Client: The target is a universal stress protein from Pediococcus.

Target sequence: MLQYKRILVPVDGSPNSELSLKKAIATAKRNKAHLDIVAVIQSTRFLDIYGHMGTNMDYVEISLLKAKEYVDDLKEQLRTKYDFKDVNVRVEAGDPKSIIATEMPDKFHSDLIMMGANGLNAFQRAMLGSVADYVIRVARCDVLLVRTDMDNKLN

Starting binder: GLELLVSPDNKSLIVYFEDSGKKVQVKREKPKFKIIKVLYVNDIDDLFDDDDDDEEEELDEEEEKALKKILKILKQ

The two are predicted to dock like this:
């Protein structure tokens, strides 16, 4: 029997990530596992129409604040709605590929990464998405790519 | 939809077809993947159980096509 004790769950507020989180909560309760929930805010360089170049730090700071509010609310929901307290929430800025595949799992000693994969709903396409594809190739622990059934239903 | 459980270096994986409830156990034997079992499971959480005595199933054409595409992606 597979027993996972430390589960990493990347979230971005999308229905896909919230579906994967819901399944991760069920798995964590079954295995009596710890959840680490990580919101990743991708740093971007903006070259606007006026030729300004550089990191958009004001945008990143605002996004980090919103992400912090989001993950704090998730932690409270897990406590009150799901009766689950063994959860840590965290916000990171940077490249989601490396953060999800190696940096956070190494820091948290994760033995499972559970994340959404947009392409899995589309048997016709079989495309995992660039972050999911990278994570399954690079991660040093097991990865569960959770289906998303929301890509055609969000219209 | 489907779920994909992948071990490090893609040494083994489990593909779960949610609509049919089928679990496909696959092992990497470089450069190829070998299908070990196709089983029925009631729920994704049962995916983690090691059920040696379960009745084997067959994939339909759409499931085979999806599995081949996933394995092609993982071979790269």
């Amino acid at each position: 029997m597979l027993q996972y004790k430390r589960i990493l769950v990347p979230v971005d507020g999308s229905p896909n990530s919230e579906l994967s989180l819901k399944k991760a909560i069920a798995t964590a309760k079954r295995n009596k596992a710890h959840l680490d929930i990580v919101a990743v805010i991708q740093s971007t360089r903006f070259l606007d129409i006026y030729g300004h170049m550089g990191t958009n730090m004001d945008y990143v700071e605002i996004s980090l604040l919103k992400a912090k509010e989001y993950v704090d609310d998730l932690k409270e929901q897990l406590r009150t709605k799901y009766d689950f307290k063994d959860v840590n929430v965290r916000v990171e800025a940077g490249d989601p590929k490396s953060i999800i595949a190696t940096e956070m799992p190494d820091k948290f000693h994760s033995d499972l990464i559970m994340m959404g994969a947009n392409g899995l709903n589309a048997f016709q396409r079989a495309m995992l998405g660039s972050v999911a594809d990278y994570v399954i190739r690079v991660a040093r622990c097991d990865v569960l790519l959770v289906r998303t059934d929301m890509d055609n239903k969000l219209n | 939809g489907l779920e994909l459980l992948v071990s490090p270096d893609n040494k083994s994986l489990i593909v779960y077809f949610e609509d049919s409830g089928k679990k496909v156990q696959v092992k990497r034997e470089k450069p190829k993947f070998k299908i070990i079992k196709v089983l029925y499971v009631n729920d994704i959480d049962d995916l983690f159980d090691d059920d040696d005595d379960d009745e084997e199933e067959e994939l339909d054409e759409e499931e085979e096509k999806a599995l081949k595409k996933i394995l092609k992606i993982l071979k790269q």

Consultant: All structures and binding outcomes here are computed, with no experimental support.

Client: Does E3D make the binder–target association less stable?

Consultant: No, the predicted association becomes more stable. E3, in the binder's first strand, rests against target V146. D3 instead forms a salt bridge with target K23 and a hydrogen bond to the backbone of R147. The charge is unchanged, so the shorter side chain probably positions it better. This variant becomes the running best.

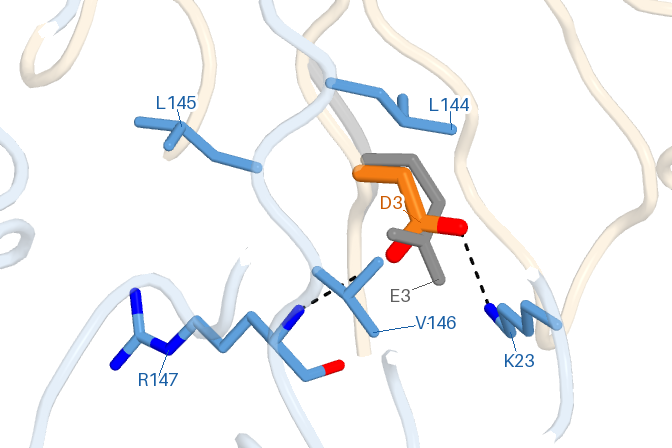
E3D near target K23, V146 and R147, with the old side chain gray, the new one orange and target residues blue. These views use one predicted model apiece and draw its polar contacts as dashes; some don't hold up in repeat predictions, and the text doesn't count them.

Client: Imagine the running best with only P8R added. How does its affinity compare?

Consultant: Predicted affinity is comparable. Binder P8, in a loop, lies against target R140, C141 and D142. Arginine keeps the packing on R140 and C141 and makes a backbone hydrogen bond with D142, while the binder's second helix loses touch with target M127. The changes may offset each other, and P8 stays.

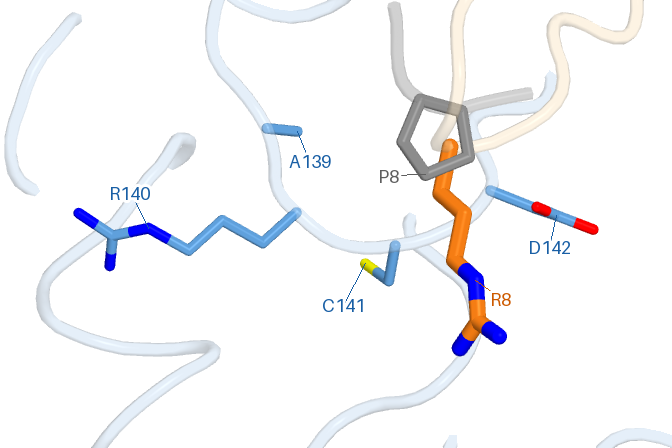
P8R beside target R140, C141 and D142.

Client: How does L5F alter the interaction?

Consultant: The predicted interaction is greatly diminished. L5, in the binder's first strand, packs against target L144, whereas the variant has no reliable docking position. Phenylalanine is also hydrophobic, so its rigid, bulkier ring is the likely problem.

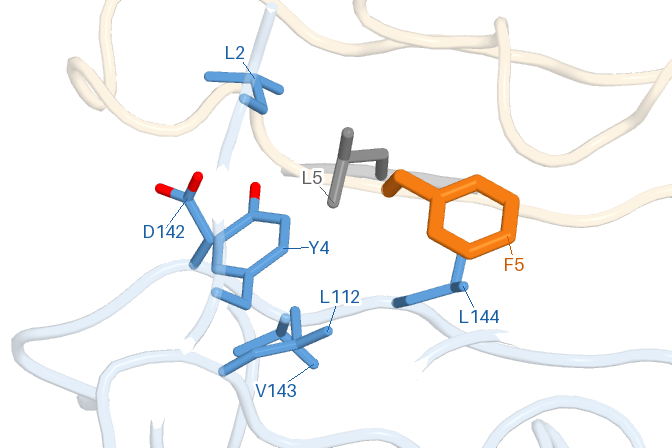
L5F laid onto the earlier design's pose, near target L112, V143 and L144.

Client: Does L4Q strengthen binding?

Consultant: No, predicted binding gets much weaker. Binder L4 pairs with target L145 through the backbone and also leans its side chain on it. With glutamine, no convincing complex emerges. A polar amide presumably suits this hydrophobic strand poorly.

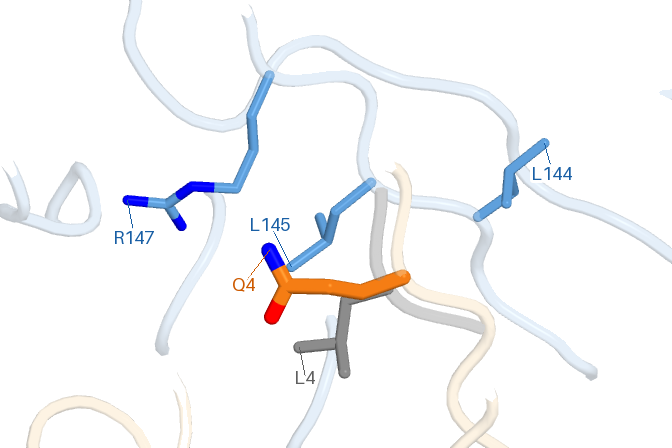
L4Q near target L144, L145 and R147.

Client: Does I44F strengthen or weaken the complex?

Consultant: It is predicted to strengthen it. I44, in the binder's first helix, touches target K23, yet F44 has no persistent target contact. The binder shifts: its L2 gives up backbone pairing with target R147 and meets L120, and its D3 gains hydrogen bonds to target T148. Contacts with target R30 and Y4 are lost. The benefit may come from this repositioning, since the ring's own contacts don't explain it. F44 joins the running best.

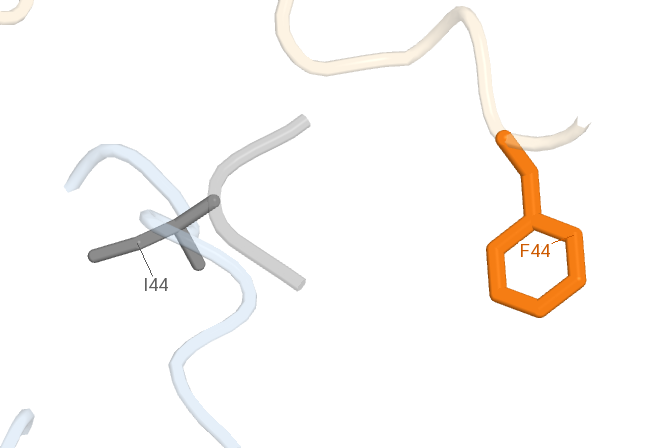
I44F with the old binder laid onto the new pose, and no target residue close enough to draw.

Client: Is the P8A version a better binder than the running best?

Consultant: No, they are predicted to be on par. Alanine loses proline's contact with target R140, keeps C141 and adds a backbone hydrogen bond with D142. The binder's second helix also lets go of target F123 and I136. The proline ring appears dispensable, but replacing it gains nothing, so it stays.

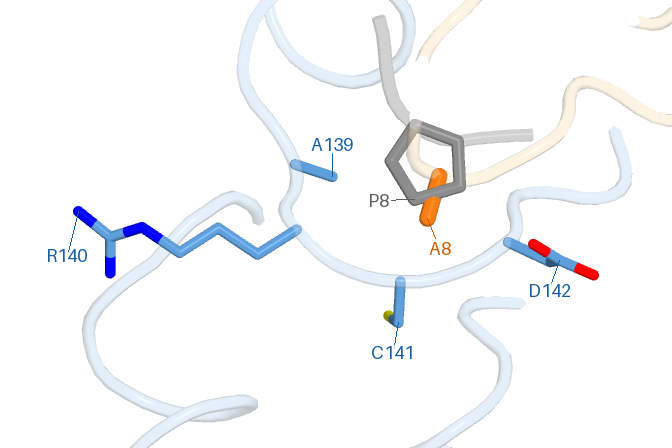
P8A beside target R140, C141 and D142.

Client: Does Y16N destabilize the association?

Consultant: Yes, the modelled association is far less stable. Y16, in the binder's second strand, lies against target M150 and N152, while asparagine holds no lasting contact. The binder moves, and its D3 loses target T148, although its E18 gains a salt bridge with target K23. The broad aromatic ring may support both the interface and the binder's own fold.

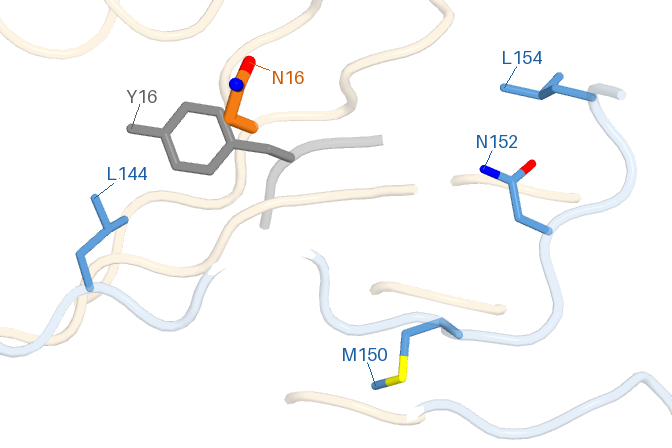
Y16N near target M150, N152 and L154.

Client: Suppose the only differences from the running best are L2I/L4I/L47I. What happens to affinity?

Consultant: Predicted affinity is higher. Binder L2 packs on target L120 and F123, whereas I2 makes backbone hydrogen bonds with R147 and T148. I4 keeps the backbone pairing with target L145, and its side chain moves from L145 to T148. Position 47, in the first helix, has no regular target contact either way.

The pose shifts too. Binder F44 now reaches target K23 and L144, binder E18 forms a salt bridge with K23, and binder D3 releases T148. Isoleucine branches close to the backbone and favors strands, which may help the pairing, but no single mutation can take the credit. All three enter the running best.

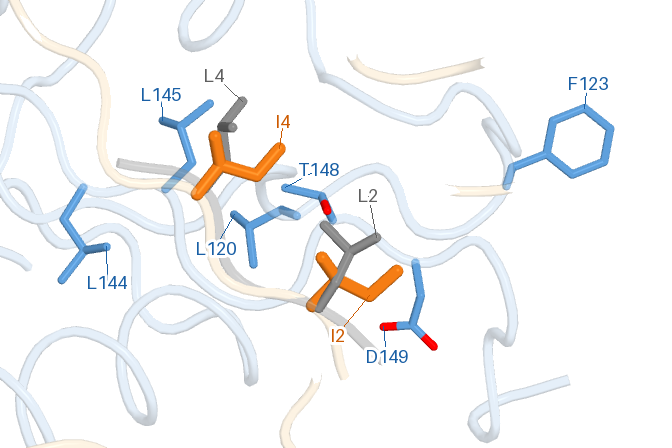
L2I/L4I near target L120, F123, L145 and T148.

Client: What does I4L/P8A/F44I do to the interaction?

Consultant: The predicted interaction is diminished. Binder L4 keeps its backbone pairing but packs on target L145 instead of T148. A8 retains C141 and hydrogen-bonds with D142 through the backbone, but loses R140. I44 still touches target K23 and L144, but misses M114, which F44 reaches. Binder contacts with target T27 and M1 also go. P8A alone was neutral earlier, so the two reversions are likelier causes, though their effects can't be separated.

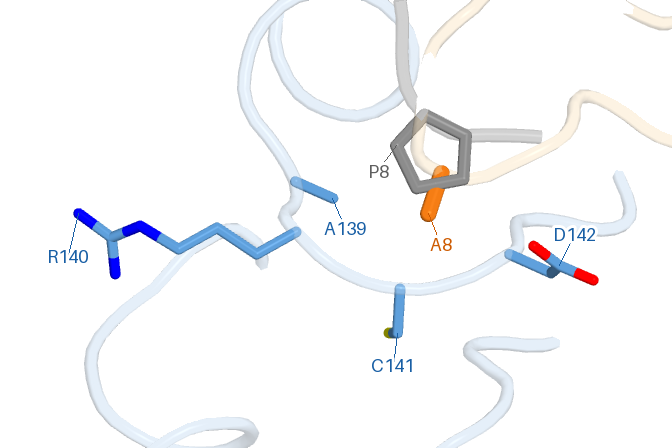
P8A, one of this variant's mutations, beside target R140, C141 and D142.

Client: Does D45E make binding stronger?

Consultant: No, predicted binding stays about the same. D45, in the binder's first helix, rests on target R30. The longer glutamate keeps that contact, reaches A26 and adds a backbone hydrogen bond with R30, while binder I70 loses target M127. Either acid seems acceptable beside this arginine, and D45 stays.

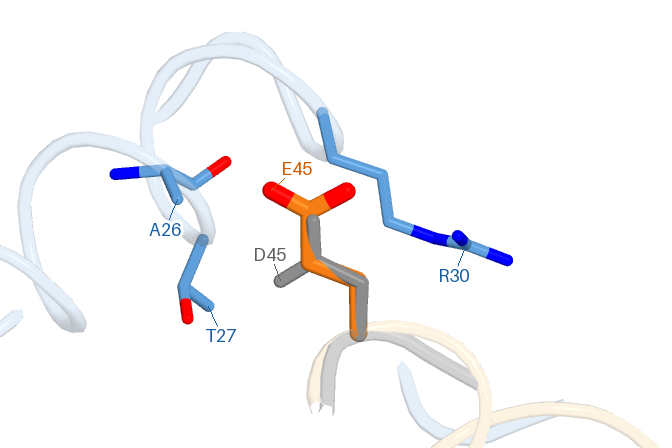
D45E near target A26, T27 and R30.

Client: Is the complex stronger or weaker with K11N?

Consultant: Neither, by the predictions. Neither lysine nor asparagine at this binder loop position engages the target consistently, which probably explains why the lost charge matters little. K11 remains.

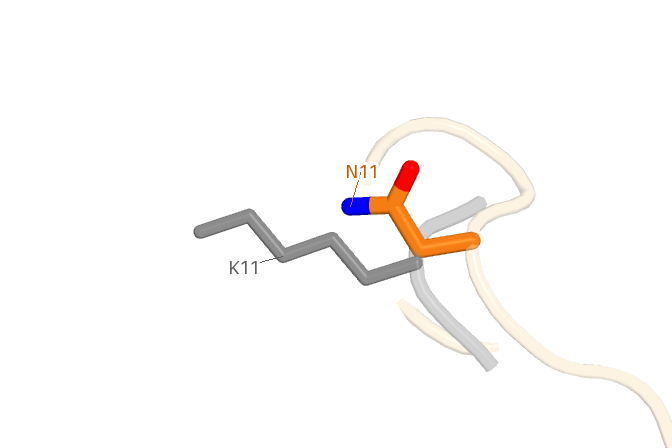
K11N, with no target residue close enough to draw.

Client: Is the P8L version better than the running best?

Consultant: No, it is predicted to be a far poorer binder. Proline fits against target R140, C141 and D142, but leucine leaves no dependable binding arrangement. Size alone can't be the reason, because arginine was tolerated, albeit in an earlier design. Leucine's branched, nonpolar side chain may fit this charged loop badly, though the contacts don't settle it.

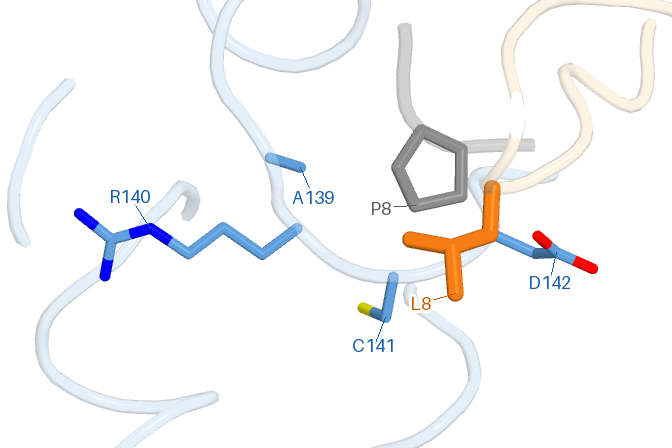
P8L beside target R140, C141 and D142.

Client: Is the association less stable with D3E/I4H/D45I?

Consultant: Yes, the predicted stability falls sharply. In the running best, D3 binds target K23 and R147, I4 meets L145 and T148, and D45 rests on R30. The variant finds no credible pose. It undoes a favorable mutation, puts a polar ring where glutamine already fared badly, and removes an acid beside an arginine. Any of these could contribute.

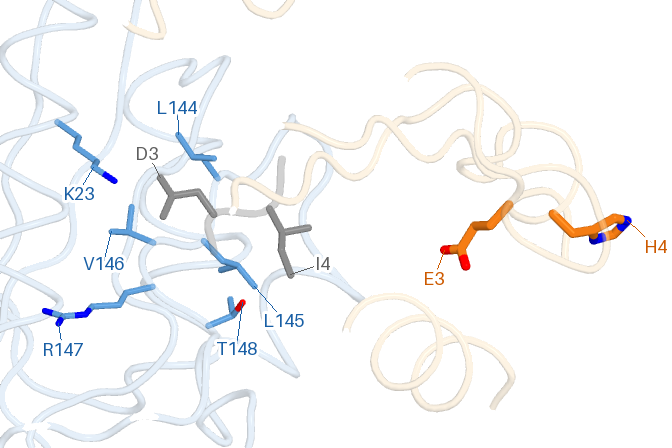
D3E/I4H laid onto the earlier design's pose, near target K23, L145, R147 and T148.

Client: If only N10S is added, how does affinity compare?

Consultant: Predicted affinity is roughly unchanged. N10, in a binder loop, only grazes target I136, and serine has no stable contact. Binder I70 also slips off target M127. So marginal a contact apparently contributes little, and N10 stays.

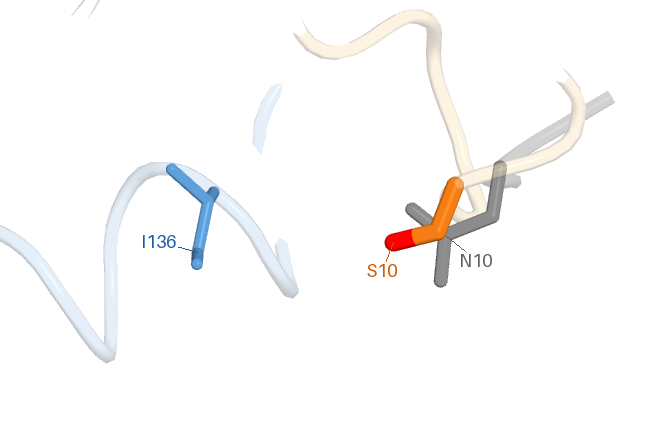
N10S near target I136.

Client: How does L74G affect the interaction?

Consultant: The modelled interaction is severely diminished. L74, in the binder's second helix, packs against target I136. With glycine, the binder has no well-defined placement. Glycine removes the hydrophobic side chain and tends to destabilize helices, and both effects may matter.

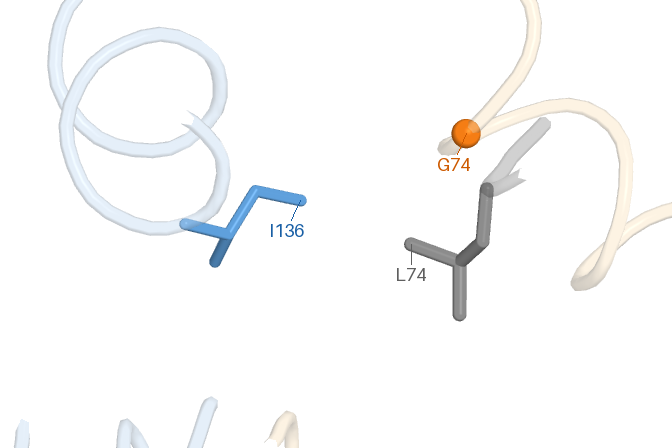
L74G near target I136.

Client: Does I2L/D46Q/L74M strengthen binding?

Consultant: No, predicted binding gets weaker. Binder position 2 trades its backbone hydrogen bonds with target R147 and T148 for packing on L120. In the first helix, neutral Q46 loses the salt bridge D46 makes with target R30, and binder D49 loses its bridge too. M74 still touches target I136, but binder I70 and I73 leave M127. The lost pairing and salt bridges are plausible causes, though no mutation is tested alone.

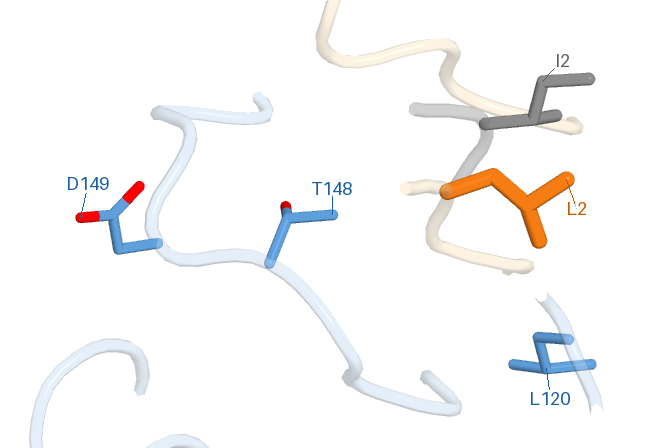
I2L near target L120, T148 and D149.

Client: Which design comes out best overall?

Consultant: The one carrying L2I/E3D/L4I/I44F/L47I. It is predicted to bind far better than the start, with a confidently modelled interface.

Final binder: GIDILVSPDNKSLIVYFEDSGKKVQVKREKPKFKIIKVLYVNDFDDIFDDDDDDEEEELDEEEEKALKKILKILKQ

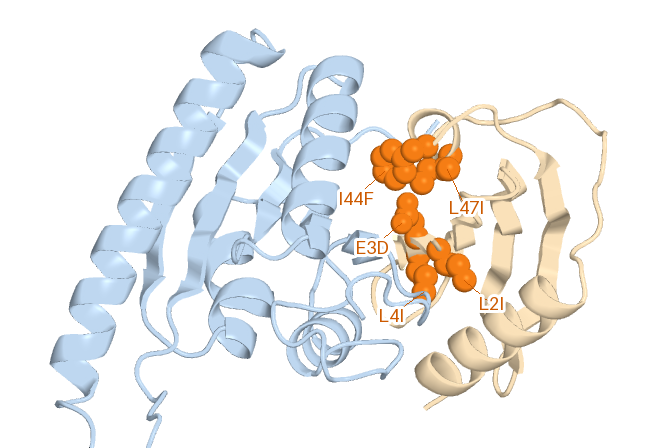
The whole final complex, with the target pale blue, the binder pale orange and side chains that differ from the start as orange spheres.

Client: What does this target want from a binder?

Consultant: The predictions favor a binder strand paired with target V143 through T148, with aspartate at binder position 3 for target K23 and aliphatic side chains around it: leucine at 5, valine at 6, and isoleucine at 2 and 4, though those two improved only as part of a group.

In the helices, they favor phenylalanine at 44 against target K23, M114 and L144, acidic residues at 45, 46 and nearby 49 facing R30, and hydrophobic residues at 70, 73 and 74 covering M127 and I136. Binder Y16 is worth keeping, while positions 10 and 11 accept the small polar replacements tried.

They argue against polar side chains at binder position 4, phenylalanine at 5, leucine at 8, asparagine at 16 and glycine at 74.